The target is a restriction endonuclease from Bacillota.

Target sequence: MQEEADAEFNHNDFIQQAKSMVEDAIGHLDPWEMQDLVAGILRAMGYQVRVSPKGPDGGVDILAHKDAFGFEKPVVKVQVKHRKDTSSAPEIQQLLGASPMGGSCIFVATGGFKSTAVKVAQQNDVKLIDLPGLADLLTDWYESLPNETKALIPMKKVYVPFK

Starting nanobody, numbered sequentially along the chain: QVQLVESGGGSVQAGGSLRLSCAASGVTSDLYLMGWFRQAPGKQREFVAAIRLRRGTLYYADSVKGRFTITRDNAKNTMYLQMDSLKPEDTAVYYCNASRDFFIPSTDDYWGQGTQVTVSS

This is the structural model for those sequences.
């Protein structure tokens, strides 16, 4: 993850520390816990989710579809890479080509993406989530998570006096 | 309705600098990303730079790293792109973008009308 925060103001140090702690907690999950976290978030969003049993280089990690009315819905293929290295254009293309063909693609990479991967994703309408994006997603959906998903990253909201 | 208005485009000699601004109005608290894309004639629109509004995370295309700097004034809902060491290859229409999605690149975007940047050798 290559990222530079706006470093010019220290008055937000406490808030930035809290945000960094959420990212660190996500980063400490093992690869299977990471898949379970992503699956739990998708379930909180209303998806029907199947997590693939797999070795390190298996196929698509998660298949999701929104089946609120029992009708056919586009399949969402989700790949999760939990490592420090950036994800590459060939990895994006591998997801595009994975079975089932068609549907939407989401690639979650806590190490972030090379610029060439971002370009390929843009050209092919592949949705990319890096660690900061995953932290925002987790925070927004946290109260709706299943309890076993919350247990992966226990968190509380607190009030902090303003001013 | 989010509206984005770019300014600061123009013509400059290679090696020169420009500063683009994007003023956002109608902004809601559910925006996650703002950024810049550019499109040269006959080419697809390409990502240039972005900032995550909540976390401050910065993203740059490799072709602009070290030369371009994105910043944001949260109080004014205005984003800036400082473009230094400009090259003829940077010639394009630059578009401001804002998104309610978590994704990179953004998929449900608000777009400005674009501002022309021309870099002559």
């Amino acid at each position: 993850m290559q990222e530079e925060a706006d470093a010019e103001f220290n008055h937000n140090d406490f808030i930035q520390q809290a945000k960094s702690m959420v990212e660190d907690a996500i980063g400490h999950l093992d690869p299977w816990e990471m898949q379970d976290l992503v699956a739990g978030i998708l379930r909180a969003m209303g998806y029907q989710v199947r997590v693939s049993p797999k070795g390190p280089d298996g196929g698509v990690d998660i298949l999701a579809h929104k089946d609120a009315f029992g009708f056919e819905k586009p399949v969402v293929k989700v790949q999760v890479k939990h490592r420090k290295d950036t994800s590459s254009a060939p990895e994006i293309q591998q997801l595009l080509g994975a079975s089932p063909m068609g549907g939407s693609c989401i690639f979650v990479a806590t190490g972030g993406f090379k610029s060439t991967a971002v370009k390929v994703a843009q050209q092919n309408d592949v949705k990319l989530i890096d660690l900061p994006g995953l932290a925002d997603l987790l925070t927004d959906w946290y109260e709706s998570l299943p309890n076993e998903t919350k247990a992966l990253i226990p968190m509380k909201k607190v009030y902090v006096p303003f001013k | 309705q989010v509206q984005l208005v770019e300014s600061g485009g123009g013509s400059v000699q290679a090696g020169g600098s420009l500063r683009l601004s994007c003023a956002a109005s109608g902004v809601t608290s559910d925006l996650y990303l703002m950024g810049w894309f550019r499109q040269a004639p006959g080419k697809q629109r390409e990502f240039v730079a972005a900032i995550r509004l909540r976390r401050g995370t910065l993203y740059y295309a490799d072709s602009v790293k070290g030369r371009f700097t994105i910043t944001r004034d949260n109080a004014k809902n205005t984003m800036y792109l400082q473009m230094d060491s400009l090259k003829p290859e940077d010639t394009a229409v630059y578009y401001c973008n804002a998104s309610r999605d978590f994704f990179i690149p953004s998929t449900d975007d608000y777009w400005g009308q674009g501002t022309q940047v021309t870099v002559s050798s």

All structures and outcomes here reflect how a prediction model sees the interface, and none is a laboratory measurement.

## Candidate 1

In the starting nanobody, our first baseline, Arg55 in CDR2 forms salt bridges with the target's Glu23 and Asp136 and touches Lys19, Pro132 and Ala135. What does Arg55Ser do?

Predicted stability stays about the same, so the baseline stands. Serine only grazes the target, but the binder's Arg52 gains a salt bridge to target Asp136, which may compensate.

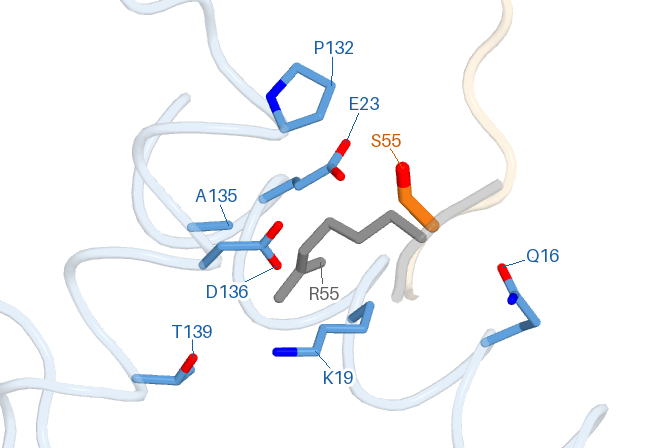
Arg55Ser near Lys19, Glu23 and Asp136, with the old side chain gray, the new one orange and target residues blue. Here and below, any dashes link polar atoms that lie close in one sampled model; the text goes by what most predictions agree on, which may be fewer bonds.

## Candidate 2

Ile104 in CDR3 lies against the target's Asp130 and makes a backbone-to-backbone hydrogen bond with Leu128. How does Ile104Phe fare?

It is predicted to stabilize the complex and becomes the baseline. Phenylalanine keeps the backbone bond and reaches target Val118, probably a better partner for a hydrophobic side chain than charged Asp130.

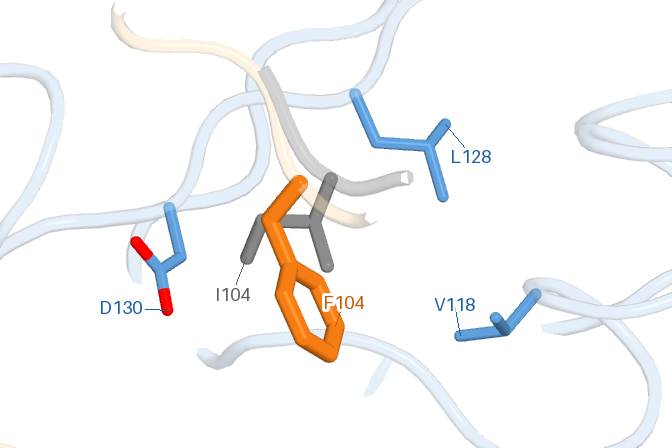
Ile104Phe with target Val118, Leu128 and Asp130.

## Candidate 3

Besides its salt bridges, Arg55 now hydrogen-bonds to the target's backbone at Lys19 and Pro132. What happens with Arg55Lys?

The change is predicted to destabilize the complex severely, and no reliable binding mode emerges. Lysine keeps the charge, but its single amino group may be unable to serve all of arginine's partners.

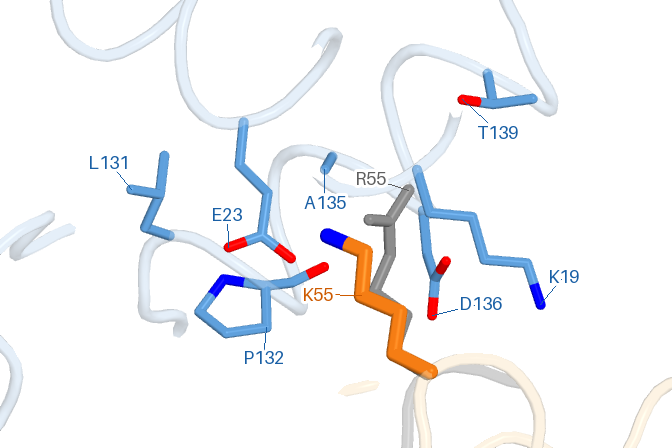
Arg55Lys overlaid on the baseline pose, near target Lys19, Glu23 and Asp136.

## Candidate 4

Phe103 in CDR3 rests on the target's strand residues Ile106, Lys127, Leu128 and Ile129. What follows from Phe103Arg?

A large destabilization is predicted, with the nanobody's placement left uncertain. A positive charge probably suits neither this largely hydrophobic patch nor its lysine.

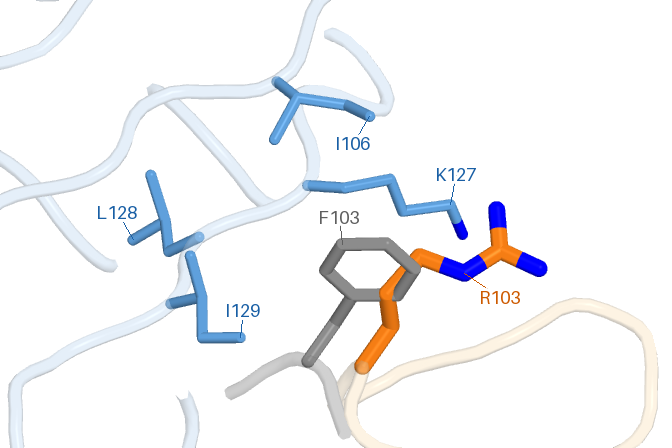
Phe103Arg overlaid on the baseline pose, with target Ile106, Lys127, Leu128 and Ile129.

## Candidate 5

Arg55 links the target's helical residues Glu23 and Asp136. What is the effect of Arg55Pro?

Proline is predicted to destabilize the complex greatly, and the model finds no convincing arrangement. Since serine is tolerated, lost salt bridges seem an insufficient explanation; proline's rigid backbone may distort CDR2.

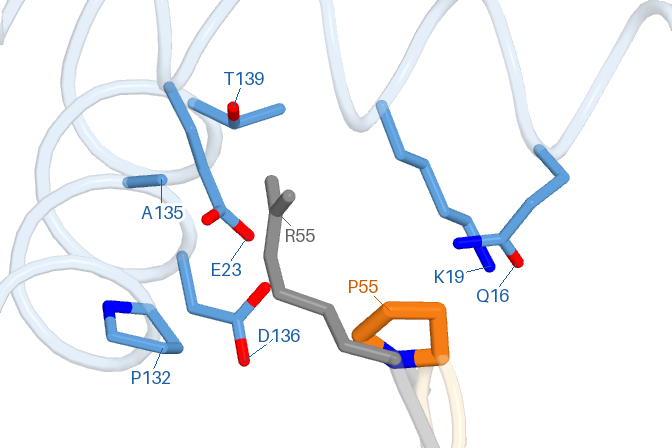
Arg55Pro overlaid on the baseline pose, near target Glu23, Pro132 and Asp136.

## Candidate 6

Phe103 covers the target's Ile106, Lys127, Leu128 and Ile129. How does Phe103Met compare?

This candidate is predicted to destabilize the complex. Methionine keeps those contacts except Leu128, and its flexible chain probably covers the patch less well than a flat ring.

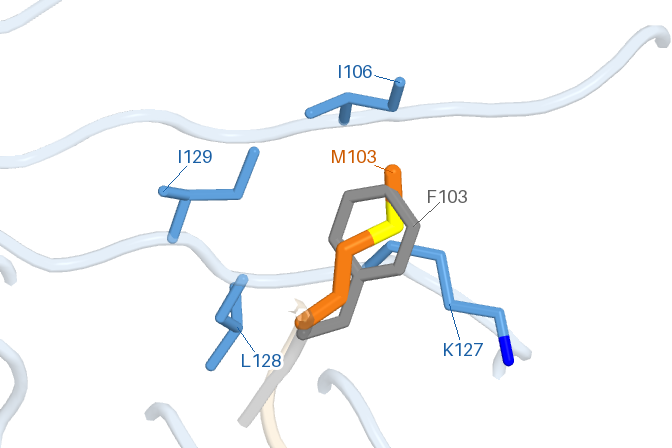
Phe103Met with target Ile106, Lys127, Leu128 and Ile129.

## Candidate 7

With Phe103 still on that patch of the target's strands, what does Phe103Leu do?

Leucine is predicted to destabilize the complex too. It retains only target Lys127 and Ile129, while the binder's Phe102 shifts from target Asp136 and Asp140 toward Met45 and Ile129. Hydrophobicity alone seems insufficient at position 103, which keeps its phenylalanine.

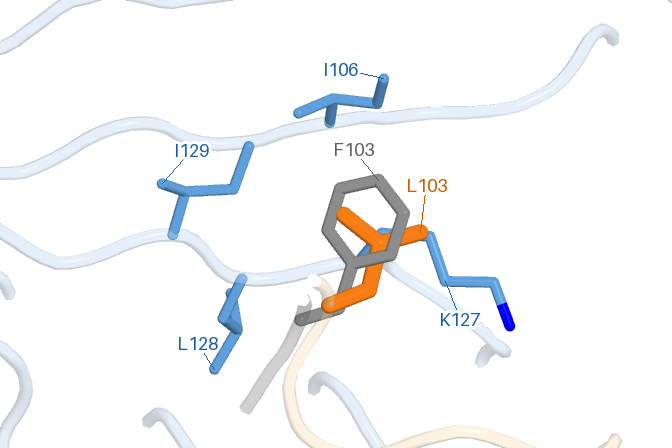
Phe103Leu with target Ile106, Lys127, Leu128 and Ile129.

## Candidate 8

Arg55 pairs with the target's Glu23 and Asp136 and bonds to its backbone. What comes of Arg55Gln?

The prediction is a strongly destabilized complex with no dependable pose. Glutamine may take up room between the acidic residues without offering them a countercharge.

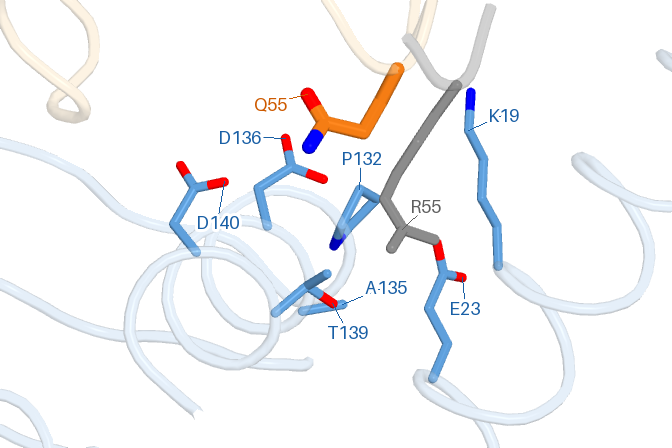
Arg55Gln near target Lys19, Glu23 and Asp136.

## Candidate 9

Arg55 also lies along the target's Lys19, Pro132 and Ala135. What if Arg55Gly removes the side chain entirely?

Predicted stability is essentially unchanged, and the baseline keeps arginine. Glycine merely brushes target Gln16 and Lys19, while the binder's Arg52 pairs with target Asp136, as it does in the serine candidate. A tiny residue may leave room for this substitute salt bridge.

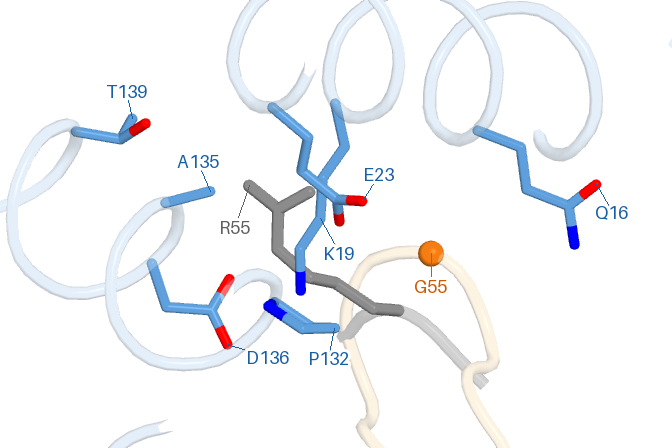
Arg55Gly near target Gln16, Lys19 and Asp136.

## Candidate 10

Phe102 in CDR3 sits against the target's helical Asp136, Leu137 and Asp140. How does Phe102Tyr fare?

Tyrosine is predicted to stabilize the complex, and the baseline adopts it. It keeps those contacts and hydrogen-bonds to target Asp140, while the binder's Pro105 settles against target Gln122 and Leu128. The hydroxyl probably makes a ring more welcome beside the acidic residues.

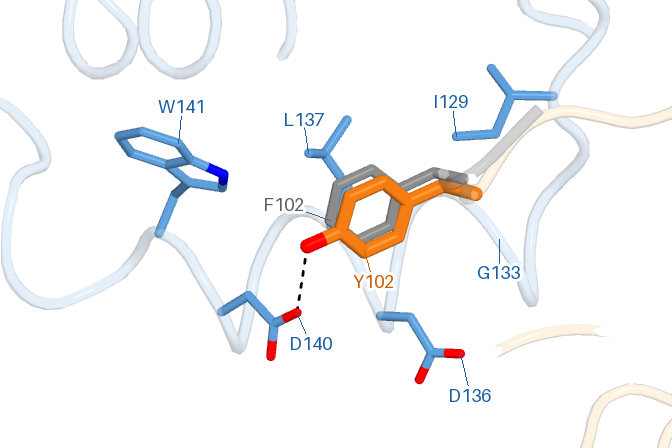
Phe102Tyr with target Asp136, Leu137 and Asp140.

## Candidate 11

Arg55 still bridges the target's Glu23 and Asp136. What does Arg55Lys do with the binder's Tyr102 in place?

Again the change is predicted to destabilize the complex sharply. Lysine pairs with target Glu23 and touches Gln16 and Lys19, but misses Asp136 and Pro132. The binder's Arg54 also ends up near the like-charged target Lys19. That happens with serine too, so the larger problem may be that no substitute salt bridge to Asp136 forms.

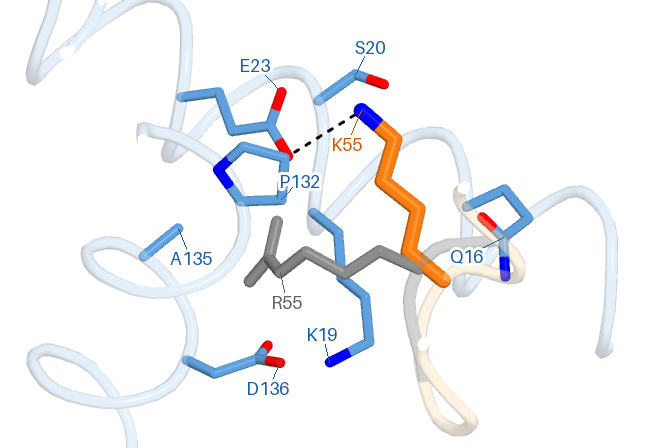
Arg55Lys with target Gln16, Lys19, Glu23 and Asp136.

## Candidate 12

Tyr102 touches the target's Asp136 and Leu137 and hydrogen-bonds to Asp140. What is the effect of Tyr102Val?

This change is predicted to stabilize the complex and is carried forward. Valine gives up both aspartates and nestles against target Ile129 and Leu137. A compact hydrophobic fit is apparently worth more than the hydrogen bond.

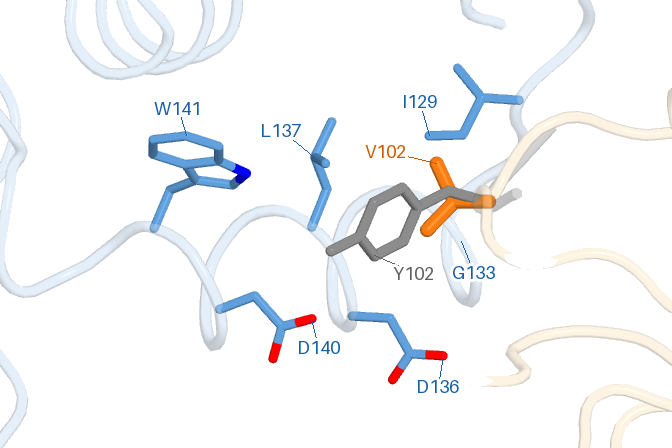
Tyr102Val with target Ile129, Asp136, Leu137 and Asp140.

## Candidate 13

Arg54 in CDR2 forms a salt bridge with the target's Asp140, touches Asp136 and hydrogen-bonds through its backbone to Lys19. What happens with Arg54Tyr?

Marked destabilization of the complex is predicted. Tyrosine stays with target Lys19 but loses both aspartates, suggesting that the positive charge matters. The binder's framework residues Arg45 and Asp62 also lose backbone hydrogen bonds to target Gln122 and Ser115, respectively.

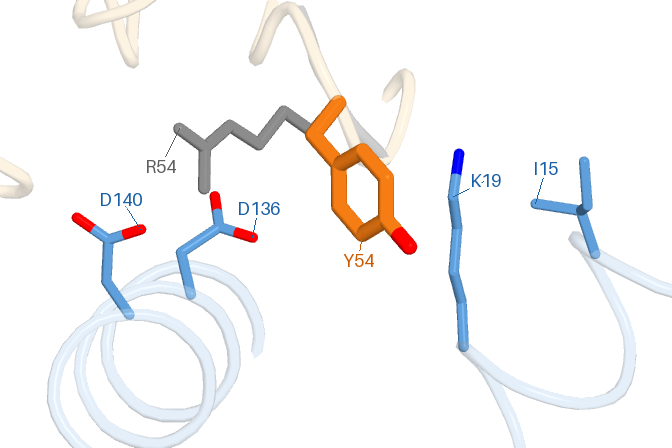
Arg54Tyr with target Lys19, Asp136 and Asp140.

## Candidate 14

Val102 contacts the target's Ile129 and Leu137. How does Val102Leu compare?

Leucine is predicted to destabilize the complex substantially. It leaves target Ile129 and lies against Gly133, Asp136 and Leu137. It may lack both valine's fit and a polar group for the aspartate, though the contacts do not fully explain so large a loss.

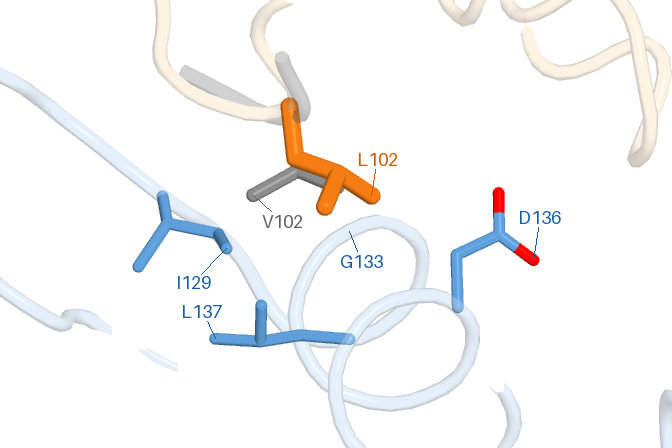
Val102Leu with target Ile129, Gly133, Asp136 and Leu137.

## Candidate 15

Tyr32 in CDR1 rests on the target's Asp136 and Asp140, hydrogen-bonding to the latter. What does Tyr32Trp do?

The complex is predicted to be about as stable as before, so tyrosine stays. Tryptophan touches both aspartates without the hydrogen bond, and the binder's Arg54 loses its salt bridge. New links from binder Gln44 to target Gln123 and binder Asp101 to target Lys127 may offset these losses.

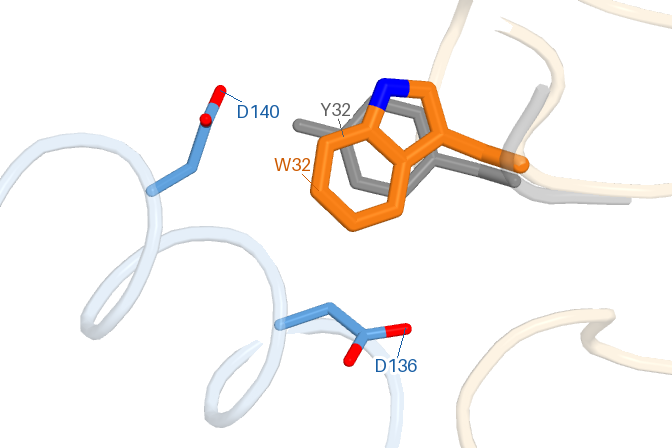
Tyr32Trp with target Asp136 and Asp140.

## Candidate 16

Arg52 in CDR2 forms a salt bridge with the target's loop residue Asp130 and touches Pro132 and Gly133. What follows from Arg52Phe?

Phenylalanine is predicted to destabilize the complex heavily, leaving no trustworthy pose. An uncharged ring would probably cover the aspartate without satisfying its charge.

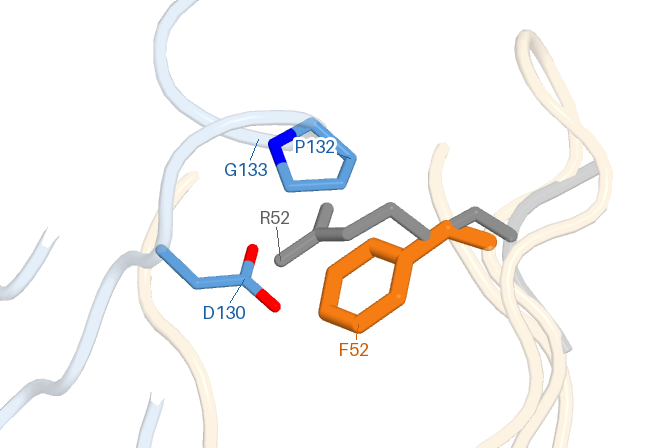
Arg52Phe overlaid on the baseline pose, with target Asp130, Pro132 and Gly133.

## Candidate 17

Phe104 leans on the target's Val118 and shares a backbone hydrogen bond with Leu128. How does Phe104Thr fare?

The model cannot place this nanobody with confidence, and the change is predicted to destabilize the complex severely. Threonine is probably too small and polar to supply the packing that isoleucine or phenylalanine provides.

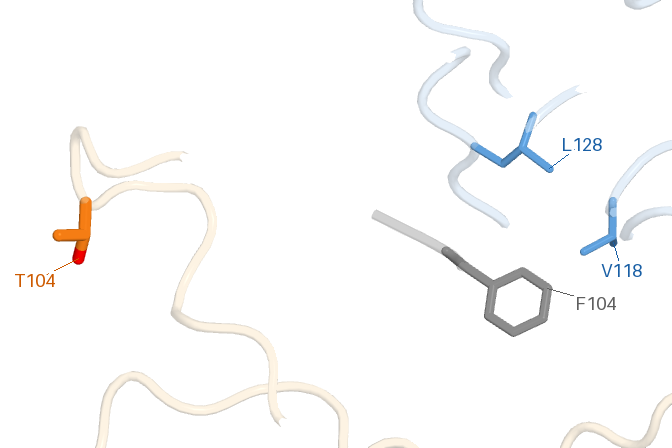
Phe104Thr overlaid on the baseline pose, with target Val118 and Leu128.

## What the predictions favor

The best design carries Ile104Phe and Phe102Val, the latter reached by way of tyrosine. Its modelled interface is confident, and its complex is predicted to be far more stable than the starting one.

Final sequence: QVQLVESGGGSVQAGGSLRLSCAASGVTSDLYLMGWFRQAPGKQREFVAAIRLRRGTLYYADSVKGRFTITRDNAKNTMYLQMDSLKPEDTAVYYCNASRDVFFPSTDDYWGQGTQVTVSS

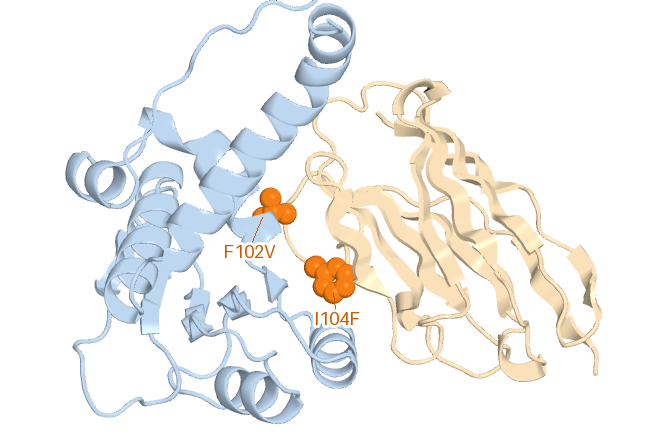
The final complex, with the target pale blue, the binder pale orange and the side chains that differ from the start as orange spheres.

The predictions favor a hydrophobic CDR3. Binder position 102 does best with valine against target Ile129 and Leu137. Position 103 prefers phenylalanine over the target's strands, and position 104 prefers phenylalanine against target Val118, with its backbone bonded to Leu128.

In CDR2, they favor arginines facing the target's acidic residues: Arg52 for Asp130 and Arg54 for Asp140. Position 55 accepts either arginine, spanning target Glu23 and Asp136, or a tiny serine or glycine. In CDR1, tyrosine and tryptophan serve about equally at position 32.

The binder changes to avoid, by these predictions, are aromatic replacements like those tried at 52 and 54; lysine, glutamine or proline at 55; leucine at 102; arginine, methionine or leucine at 103; and threonine at 104.